Engineer: One arginine stands out at this site, on a target strand close to both an aspartate and an arginine of the antibody. The target is [ribosomal protein bS18]-alanine N-acetyltransferase from Pseudomonadota, and the binder is an Fv.

Target: MRIDDIEQIMVIENSVYPHPWTRGNFLDSLYSRYETAVLRDTTYDVMGYYLVMLAVDEAHLLNITVRRDLHGKGYGRLLLDNMVAMARDKAMSSVLLEVRPSNARALAIYEHYGFSRIGQRKGYYPADGNTREDAIVMRLPI

Starting design: VH: DVQLQESGPSLVKPSQTLSLTCSVTGDSIRPGYWSWIRKFPGNRLEYMGYVFFDGRIDYNPSLKSRISITRDTSKNQYYLDLNSVTTEDTATYYCANSNTGYWGQGTLVTVSA VL: DIVLTQSPATLSVTPGNSVSLSCRASQSILNFLHWYQQKSHESPRLLIKAASTLLSGIPSRFSGSGSGTDFTLSINSVETEDFGMYFCQQSESLVRTFGGGTKLEIK

Computed backbone of the complex, before any changes:
């Protein structure tokens, strides 16, 4: 993922999520040298992406996204396989992620891939009006 | 190298709010999981919680709603507020970067009448 | 909460000898166990992650082993700079916990 990708990424991010990351979040991630990847078509347009933070022995999957018109075609699994291979190469022992309970599609994808639910973080996500949303925490030993 | 340094008062009265600052310096300042850990007399360590740059938080349930961890990216600082302290909150407080496993030097805070 | 029990509480050793430090978990934590060193007047330093993976820049005389509930930090041929406190920490649960520590001191 490069700075030049962020314009296309923002279009995808805003179309896929009710609570998208900001442009600043993506820029901060690149300056922090998080592990990132971009999936491209034959015309080099962005199809999907991921961002991972490495923390000791844990790879934290912070964002994984496929363009909405490409859902259900195996591209999510392609990104997950690439991410797991990278995490193993970086000597991580597990992949962790957080997911909103209301995101039933993502939860089902992660469970099918092999993630197990290990807990819940109360008030993990910011929300409107001084409210917080809980997160389901999932882990994949690798 | 990333360096972390805690600052704030060394003495706090019971029922007050304990407020500490972690200043982050180095040749590479990175967003990440920025945490607070404390060491009680007798060497017991307690993980207090963290803040992430996009507003995500996680607090140790033992601290209930007394804890707040916040960040000011323009100053490269993050903060601990612990409300309604008692003498049982006397400890050495460390800020730490969860990405690297590096800790600050720690600051002793005594809660005393 | 997952309780980590470190033993012994204090270990006295003559430099050049080898030692083993124990950390026992109250339930299985797989290999999600980490070892920290804290010398006097210093911040803790991560030595070993995931039970056995040595961090870059840590001397090869340090090693870690174990899984499940029983873990060991070994120091082959202890050097004078190795004296200090050693803590284990688990990351299997969302509530991170630490062991009570082992003090390594000169005999």
């Amino acid at each position: 993922m490069r700075i030049d990708d962020i314009e296309q990424i923002m279009v995808i991010e805003n179309s896929v999520y009710p609570h998208p990351w900001t442009r600043g979040n993506f820029l901060d991630s690149l300056y922090s040298r998080y592990e990132t990847a971009v999936l491209r078509d034959t015309t080099y347009d962005v199809m999907g992406y991921y961002l991972v933070m490495l923390a000791v022995d844990e790879a934290h999957l912070l964002n994984i996204t496929v363009r909405r018109d490409l859902h259900g075609k195996g591209y999510g699994r392609l990104l997950l396989d690439n991410m797991v291979a990278m995490a193993r190469d970086k000597a991580m022992s597990s992949v962790l992620l957080e997911v909103r309970p209301s995101n039933a599609r993502a939860l089902a994808i992660y469970e099918h891939y092999g993630f197990s639910r290990i807990g819940q973080r109360k008030g993990y996500y910011p929300a409107d009006g001084n409210t917080r949303e809980d997160a389901i925490v999932m882990r994949l030993p690798i | 190298d990333v360096q972390l340094q805690e600052s704030g008062p060394s003495l706090v009265k019971p029922s007050q709010t304990l407020s500490l600052t972690c200043s982050v310096t180095g040749d590479s300042i990175r967003p990440g999981y920025w945490s607070w850990i404390r060491k009680f007399p007798g060497n017991r360590l307690e993980y207090m919680g963290y803040v992430f740059f996009d507003g995500r938080i996680d607090y140790n349930p033992s601290l209930k709603s007394r804890i707040s961890i916040t960040r000011d990216t323009s100053k490269n600082q993050y903060y601990l507020d612990l409300n309604s302290v008692t003498t049982e909150d006397t400890a050495t407080y460390y800020c730490a970067n969860s990405n690297t496993g590096y800790w600050g030097q720690g600051t002793l805070v005594t809660v005393s009448a | 909460d997952i309780v980590l029990t470190q033993s012994p509480a204090t270990l006295s050793v003559t430099p050049g000898n080898s030692v083993s430090l124990s950390c026992r978990a109250s339930q299985s934590i797989l290999n999600f166990l980490h070892w920290y060193q804290q010398k006097s007047h210093e911040s803790p330093r991560l030595l070993i992650k995931a039970a056995s993976t040595l961090l870059s820049g840590i001397p090869s005389r340090f090693s870690g082993s174990g899984s499940g509930t029983d873990f060991t930090l070994s120091i082959n041929s202890v050097e004078t700079e190795d004296f200090g406190m050693y803590f284990c920490q688990q990351s299997e649960s969302l509530v991170r916990t630490f062991g009570g520590g082992t003090k390594l001191e000169i005999k």

Analyst: That is target Arg121, numbering sequentially along each chain rather than by an antibody scheme. All structures and binding effects here come from computation, not measurement.

Engineer: How's binding affected by heavy-chain D54M?

Analyst: Positively, in the prediction, so it carries forward. In CDR-H2, Asp54 only grazes target Pro126, whereas Met54 rests against target Trp21 and Asn25. A flexible, nonpolar side chain probably suits that tryptophan better than a charged one. Nearby contacts shift too: heavy-chain Arg30 gains a salt bridge to target Asp28, while heavy-chain Pro31 loses its backbone hydrogen bond to target Tyr34.

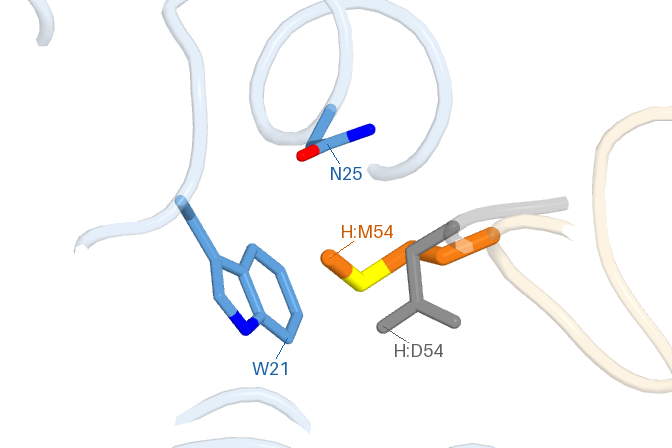
Heavy-chain D54M, with the old side chain gray, the new one orange, and target Trp21 and Asn25 blue. Each close-up shows one of several predicted models, with close polar atoms joined by dashes; some don't hold up in repeat predictions, and the text doesn't count them.

Engineer: Does heavy-chain R30A/I57W with light-chain S91Y make it a weaker binder?

Analyst: Yes, it is predicted weaker than the best design so far. Heavy-chain Ala30 cannot keep the salt bridge to target Asp28, and Trp57 hardly reaches the target. Light-chain Tyr91 gains contacts with target Asp57 and Glu58, but light-chain His34 loses Asp57. Either loss might contribute.

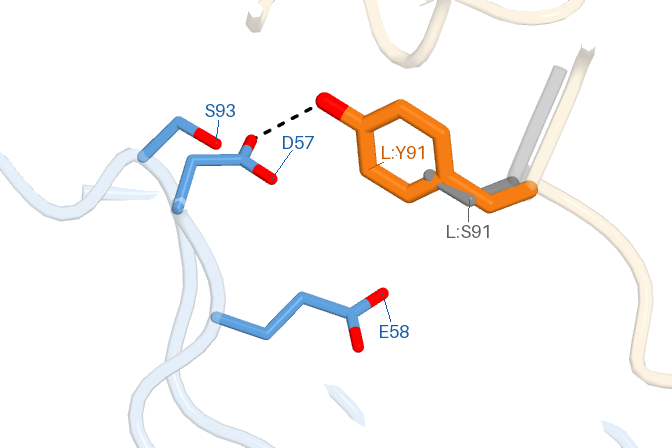
Light-chain S91Y with target Asp57, Glu58 and Ser93.

Engineer: In the model, does light-chain F32W tighten or loosen the complex?

Analyst: It loosens the modelled complex. This CDR-L1 ring keeps target Ser94 and Arg139 but trades Ser93 for Pro141. The larger indole may fit that surface less comfortably.

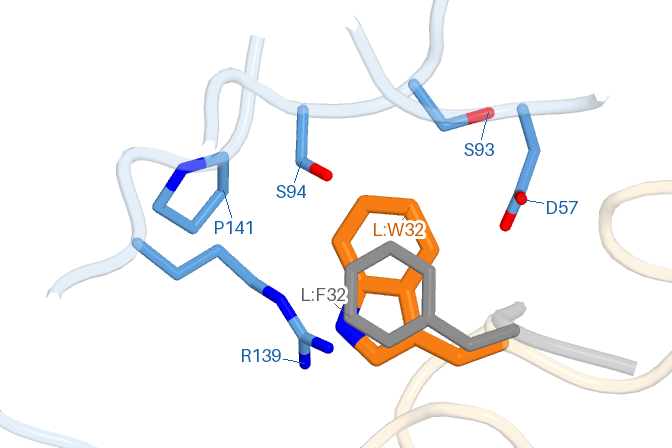
Light-chain F32W with target Ser93, Ser94, Arg139 and Pro141.

Engineer: Would heavy-chain F53H tighten or loosen the grip?

Analyst: Neither, by the prediction, so Phe53 stays in CDR-H2. Histidine retains target Trp21, Tyr34 and Leu62 and gives up Asn25, suggesting that a smaller, more polar ring can do much the same job.

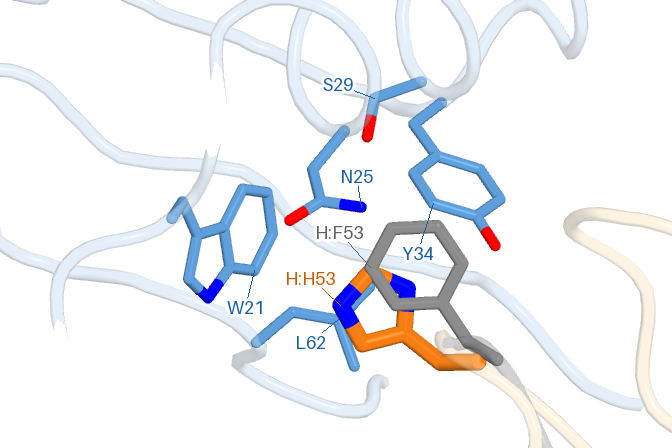
Heavy-chain F53H with target Trp21, Asn25, Tyr34 and Leu62.

Engineer: How's binding affected by heavy-chain P31T/N99S with light-chain F32Y?

Analyst: Positively, as computed, and all three carry forward. In CDR-H1, Thr31 adds target Asp28 to proline's contacts with Ser32 and Tyr34, and the heavy-chain Gly32 backbone now hydrogen-bonds to Tyr34. Removing proline may let the loop settle. Ser99 in CDR-H3 loses target Ala55 but keeps the backbone bond to Val56, while light-chain Tyr32 keeps phenylalanine's partners. No single substitution can take the credit.

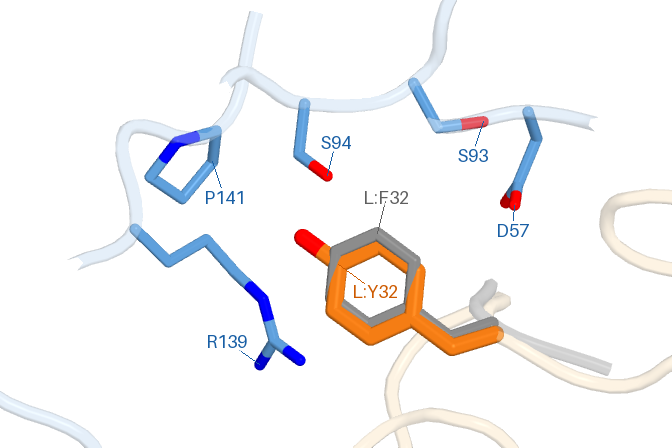
Light-chain F32Y with target Ser93, Ser94 and Arg139.

Engineer: Does heavy-chain D27Y weaken binding?

Analyst: No, predicted binding is about the same, and Asp27 stays. This CDR-H1 position goes from having no consistent partner to touching target Ser32, which apparently adds little.

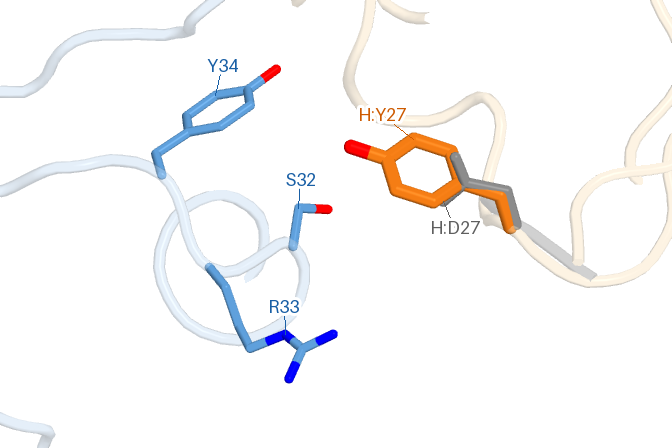
Heavy-chain D27Y with target Ser32, Arg33 and Tyr34.

Engineer: Does heavy-chain I57M tighten or loosen the modelled complex?

Analyst: Neither; it is essentially unchanged in the model, so the mutant is set aside. Both side chains only brush target Tyr124 from CDR-H2, leaving little nonpolar surface to bury.

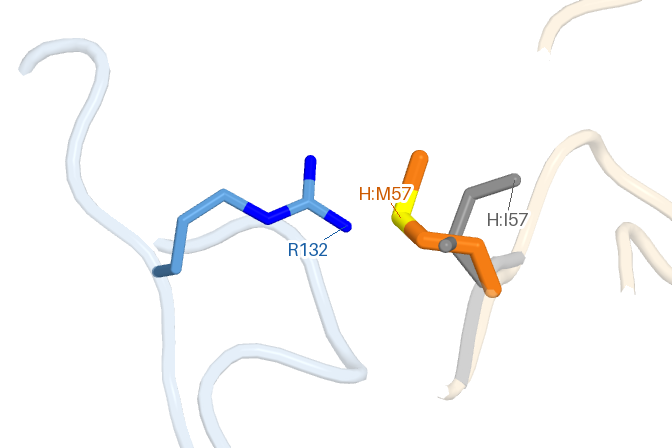
Heavy-chain I57M with target Arg132.

Engineer: Would heavy-chain R30K/Y50F/D58G tighten or loosen the grip?

Analyst: Neither is expected, and none is kept. Lys30 touches target Asp28 as arginine does. In CDR-H2, Gly58 gives up the salt bridge to target Arg121, and Phe50 exchanges a hydrogen bond to that arginine for packing against it and target Tyr124. Those polar bonds may be dispensable, or the ring's packing may offset their loss.

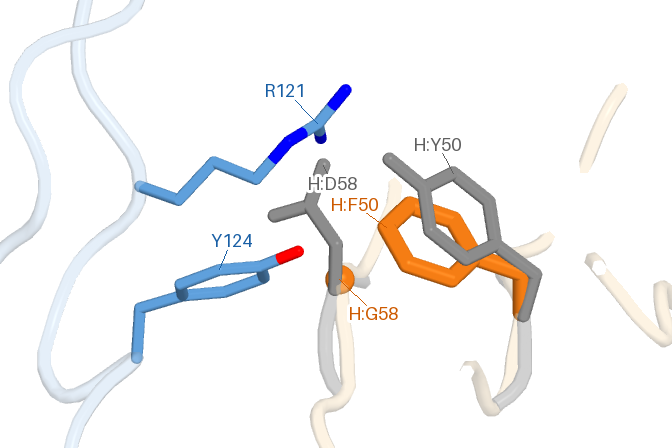
Heavy-chain Y50F/D58G with target Arg121 and Tyr124.

Engineer: How's binding affected by heavy-chain Y50L with light-chain Y32T/H34E?

Analyst: Very negatively, in the prediction. The mutant cannot be placed reliably, so only the old contacts offer clues. Heavy-chain Tyr50 bonds to target Arg121, light-chain Tyr32 covers target Ser93, Ser94 and Arg139, and light-chain His34 touches target Asp57. Removing both tyrosines and putting a glutamate near that aspartate could all be costly.

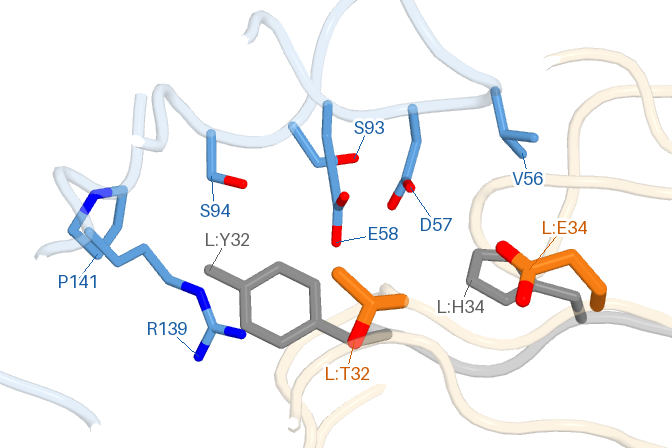
Light-chain Y32T/H34E laid onto the earlier design's pose, with target Asp57, Ser93, Ser94 and Arg139.

Engineer: Does heavy-chain Y50D with light-chain N31Y/L94H make it a weaker binder?

Analyst: Yes, much weaker, as predicted. Heavy-chain Asp50 loses target Arg121 despite its complementary charge, and light-chain Tyr31 loses a faint contact with target Ser93. In CDR-L3, Leu94 lies against target Ile118, Gly119, Gln120 and Val137, whereas His94 offers just a hydrogen bond to the Gln120 backbone. The salt bridge from light-chain Arg96 to target Glu58 also goes. Lost nonpolar packing is one plausible cause among several.

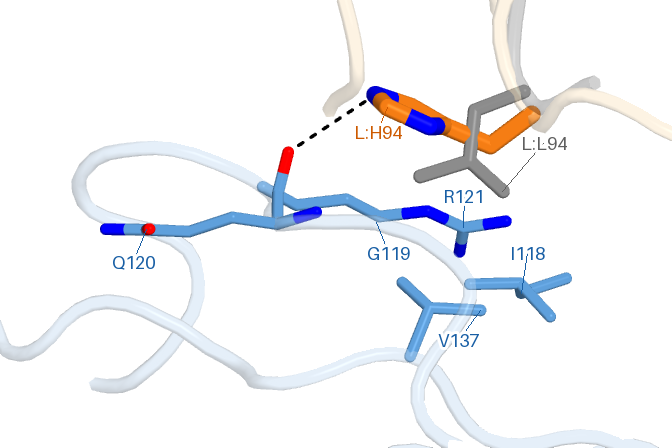
Light-chain L94H with target Ile118, Gly119, Gln120 and Val137.

Engineer: In the model, does heavy-chain I57R tighten or loosen the complex?

Analyst: Neither; computed binding holds level, and Ile57 stays. Arginine also just skims target Tyr124. Heavy-chain Tyr50 gains contacts with that tyrosine, without evident benefit.

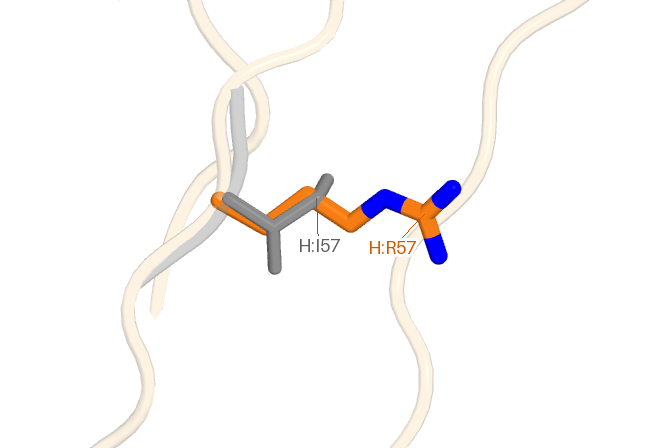
Heavy-chain I57R, with no target residue near enough to draw.

Engineer: Would heavy-chain Y33R/S98K/S99N tighten or loosen the grip?

Analyst: Likely neither, by the prediction, so the best design so far stands. Like tyrosine, Arg33 in CDR-H1 touches target Met53 and hydrogen-bonds to His60. It adds a salt bridge to target Glu98 but approaches the positive Arg121, and those effects may cancel. In CDR-H3, Lys98 remains marginal and Asn99 adds packing against target Met53 and Ala55.

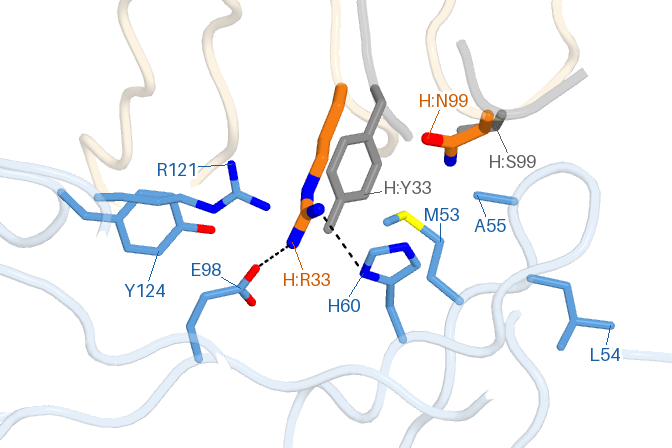
Heavy-chain Y33R/S99N with target Met53, Ala55, His60, Glu98 and Arg121.

Engineer: How's binding affected by heavy-chain T31L/F53M with light-chain S91Y?

Analyst: Negatively, as modelled. On the heavy chain, Leu31 trades target Ser32 for Ser29, Met53 lacks phenylalanine's contact with target Tyr34, and Met54 loses target Asn25. Light-chain Tyr91 again reaches target Asp57 and Glu58. Appearing in two weaker mutants makes it suspect, though neither isolates it.

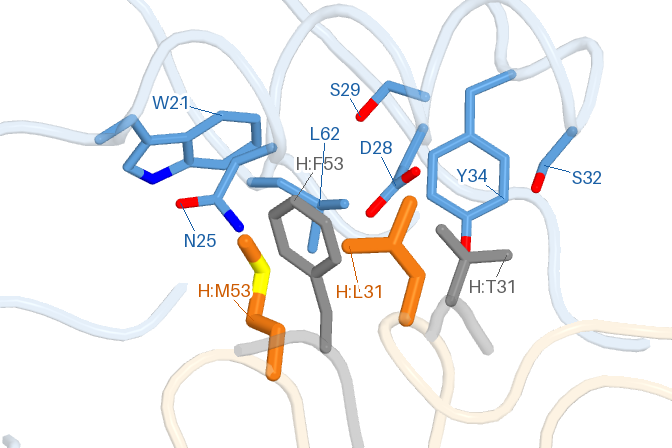
Heavy-chain T31L/F53M with target Trp21, Asn25, Ser29, Ser32 and Tyr34.

Engineer: Does light-chain K49Q weaken binding?

Analyst: Yes, predicted binding is weaker. Either residue at this framework position hydrogen-bonds to the target Val56 backbone and touches Val56 and Asp57, so the contacts don't explain it. Lysine's positive charge may be useful beside that aspartate.

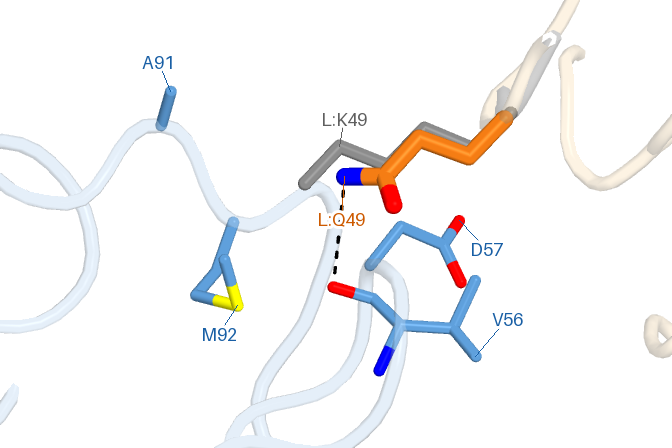
Light-chain K49Q with target Val56, Asp57, Ala91 and Met92.

Engineer: In the model, does heavy-chain Y33L/F53Q/S99Y tighten or loosen the complex?

Analyst: It tightens the modelled complex, and all three are kept. Leu33 holds target Met53 but releases His60. Tyr99 gives up serine's backbone bond to target Val56, lies against His60 and hydrogen-bonds to Arg121. The smaller Leu33 may make room for that ring, though the effects cannot be separated. Gln53 leaves target Trp21 and Asn25 and hydrogen-bonds to Tyr34, while heavy-chain Tyr50 gains packing against target Arg121 and Tyr124.

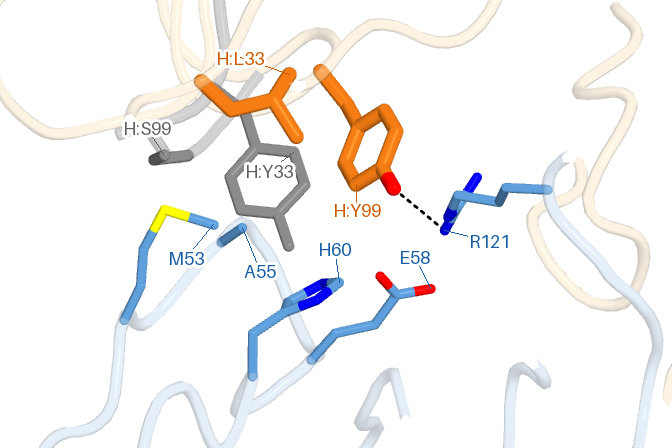
Heavy-chain Y33L/S99Y, with the old binder laid onto the new pose, beside target Met53, His60 and Arg121.

Engineer: Which design is best overall?

Analyst: That last mutant, which is predicted to bind far better than the start, with a confidently modelled interface. Relative to the start it carries heavy-chain P31T/Y33L/F53Q/D54M/N99Y and light-chain F32Y.

Final design: VH: DVQLQESGPSLVKPSQTLSLTCSVTGDSIRTGLWSWIRKFPGNRLEYMGYVFQMGRIDYNPSLKSRISITRDTSKNQYYLDLNSVTTEDTATYYCANSYTGYWGQGTLVTVSA VL: DIVLTQSPATLSVTPGNSVSLSCRASQSILNYLHWYQQKSHESPRLLIKAASTLLSGIPSRFSGSGSGTDFTLSINSVETEDFGMYFCQQSESLVRTFGGGTKLEIK

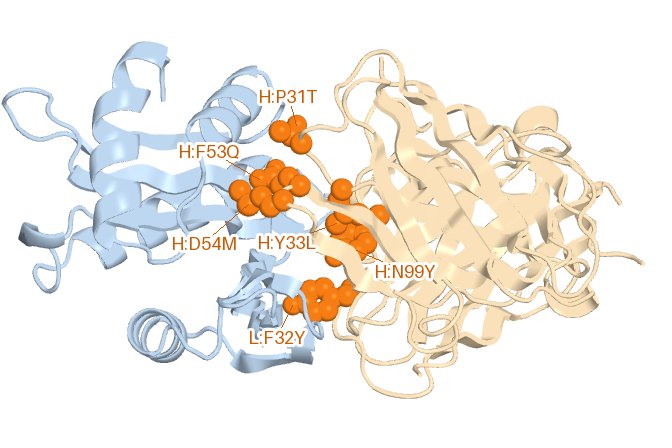
The whole final complex, target pale blue and binder pale orange, with side chains that differ from the start as orange spheres.

Engineer: So what does this target want from a binder?

Analyst: On the heavy chain, the predictions favor aromatic rings at 50 and 99 around target Arg121, leucine at 33 against target Met53, and threonine at 31 and glutamine at 53 beside target Tyr34. Those are supported only in combination. The one isolated gain is nonpolar methionine at 54, against target Trp21.

On the light chain, they favor phenylalanine or tyrosine at 32 against target Arg139, a positive lysine at 49 near target Asp57, and probably leucine at 94 against target Val137. Light-chain Glu92 and Arg96 supply salt bridges to target Arg139 and Glu58, though neither is varied.

They disfavor light-chain Trp32 and Gln49. With less certainty, they also argue against removing the ring at heavy-chain 50, or placing an acid at light-chain 34 or a bulky ring at light-chain 91.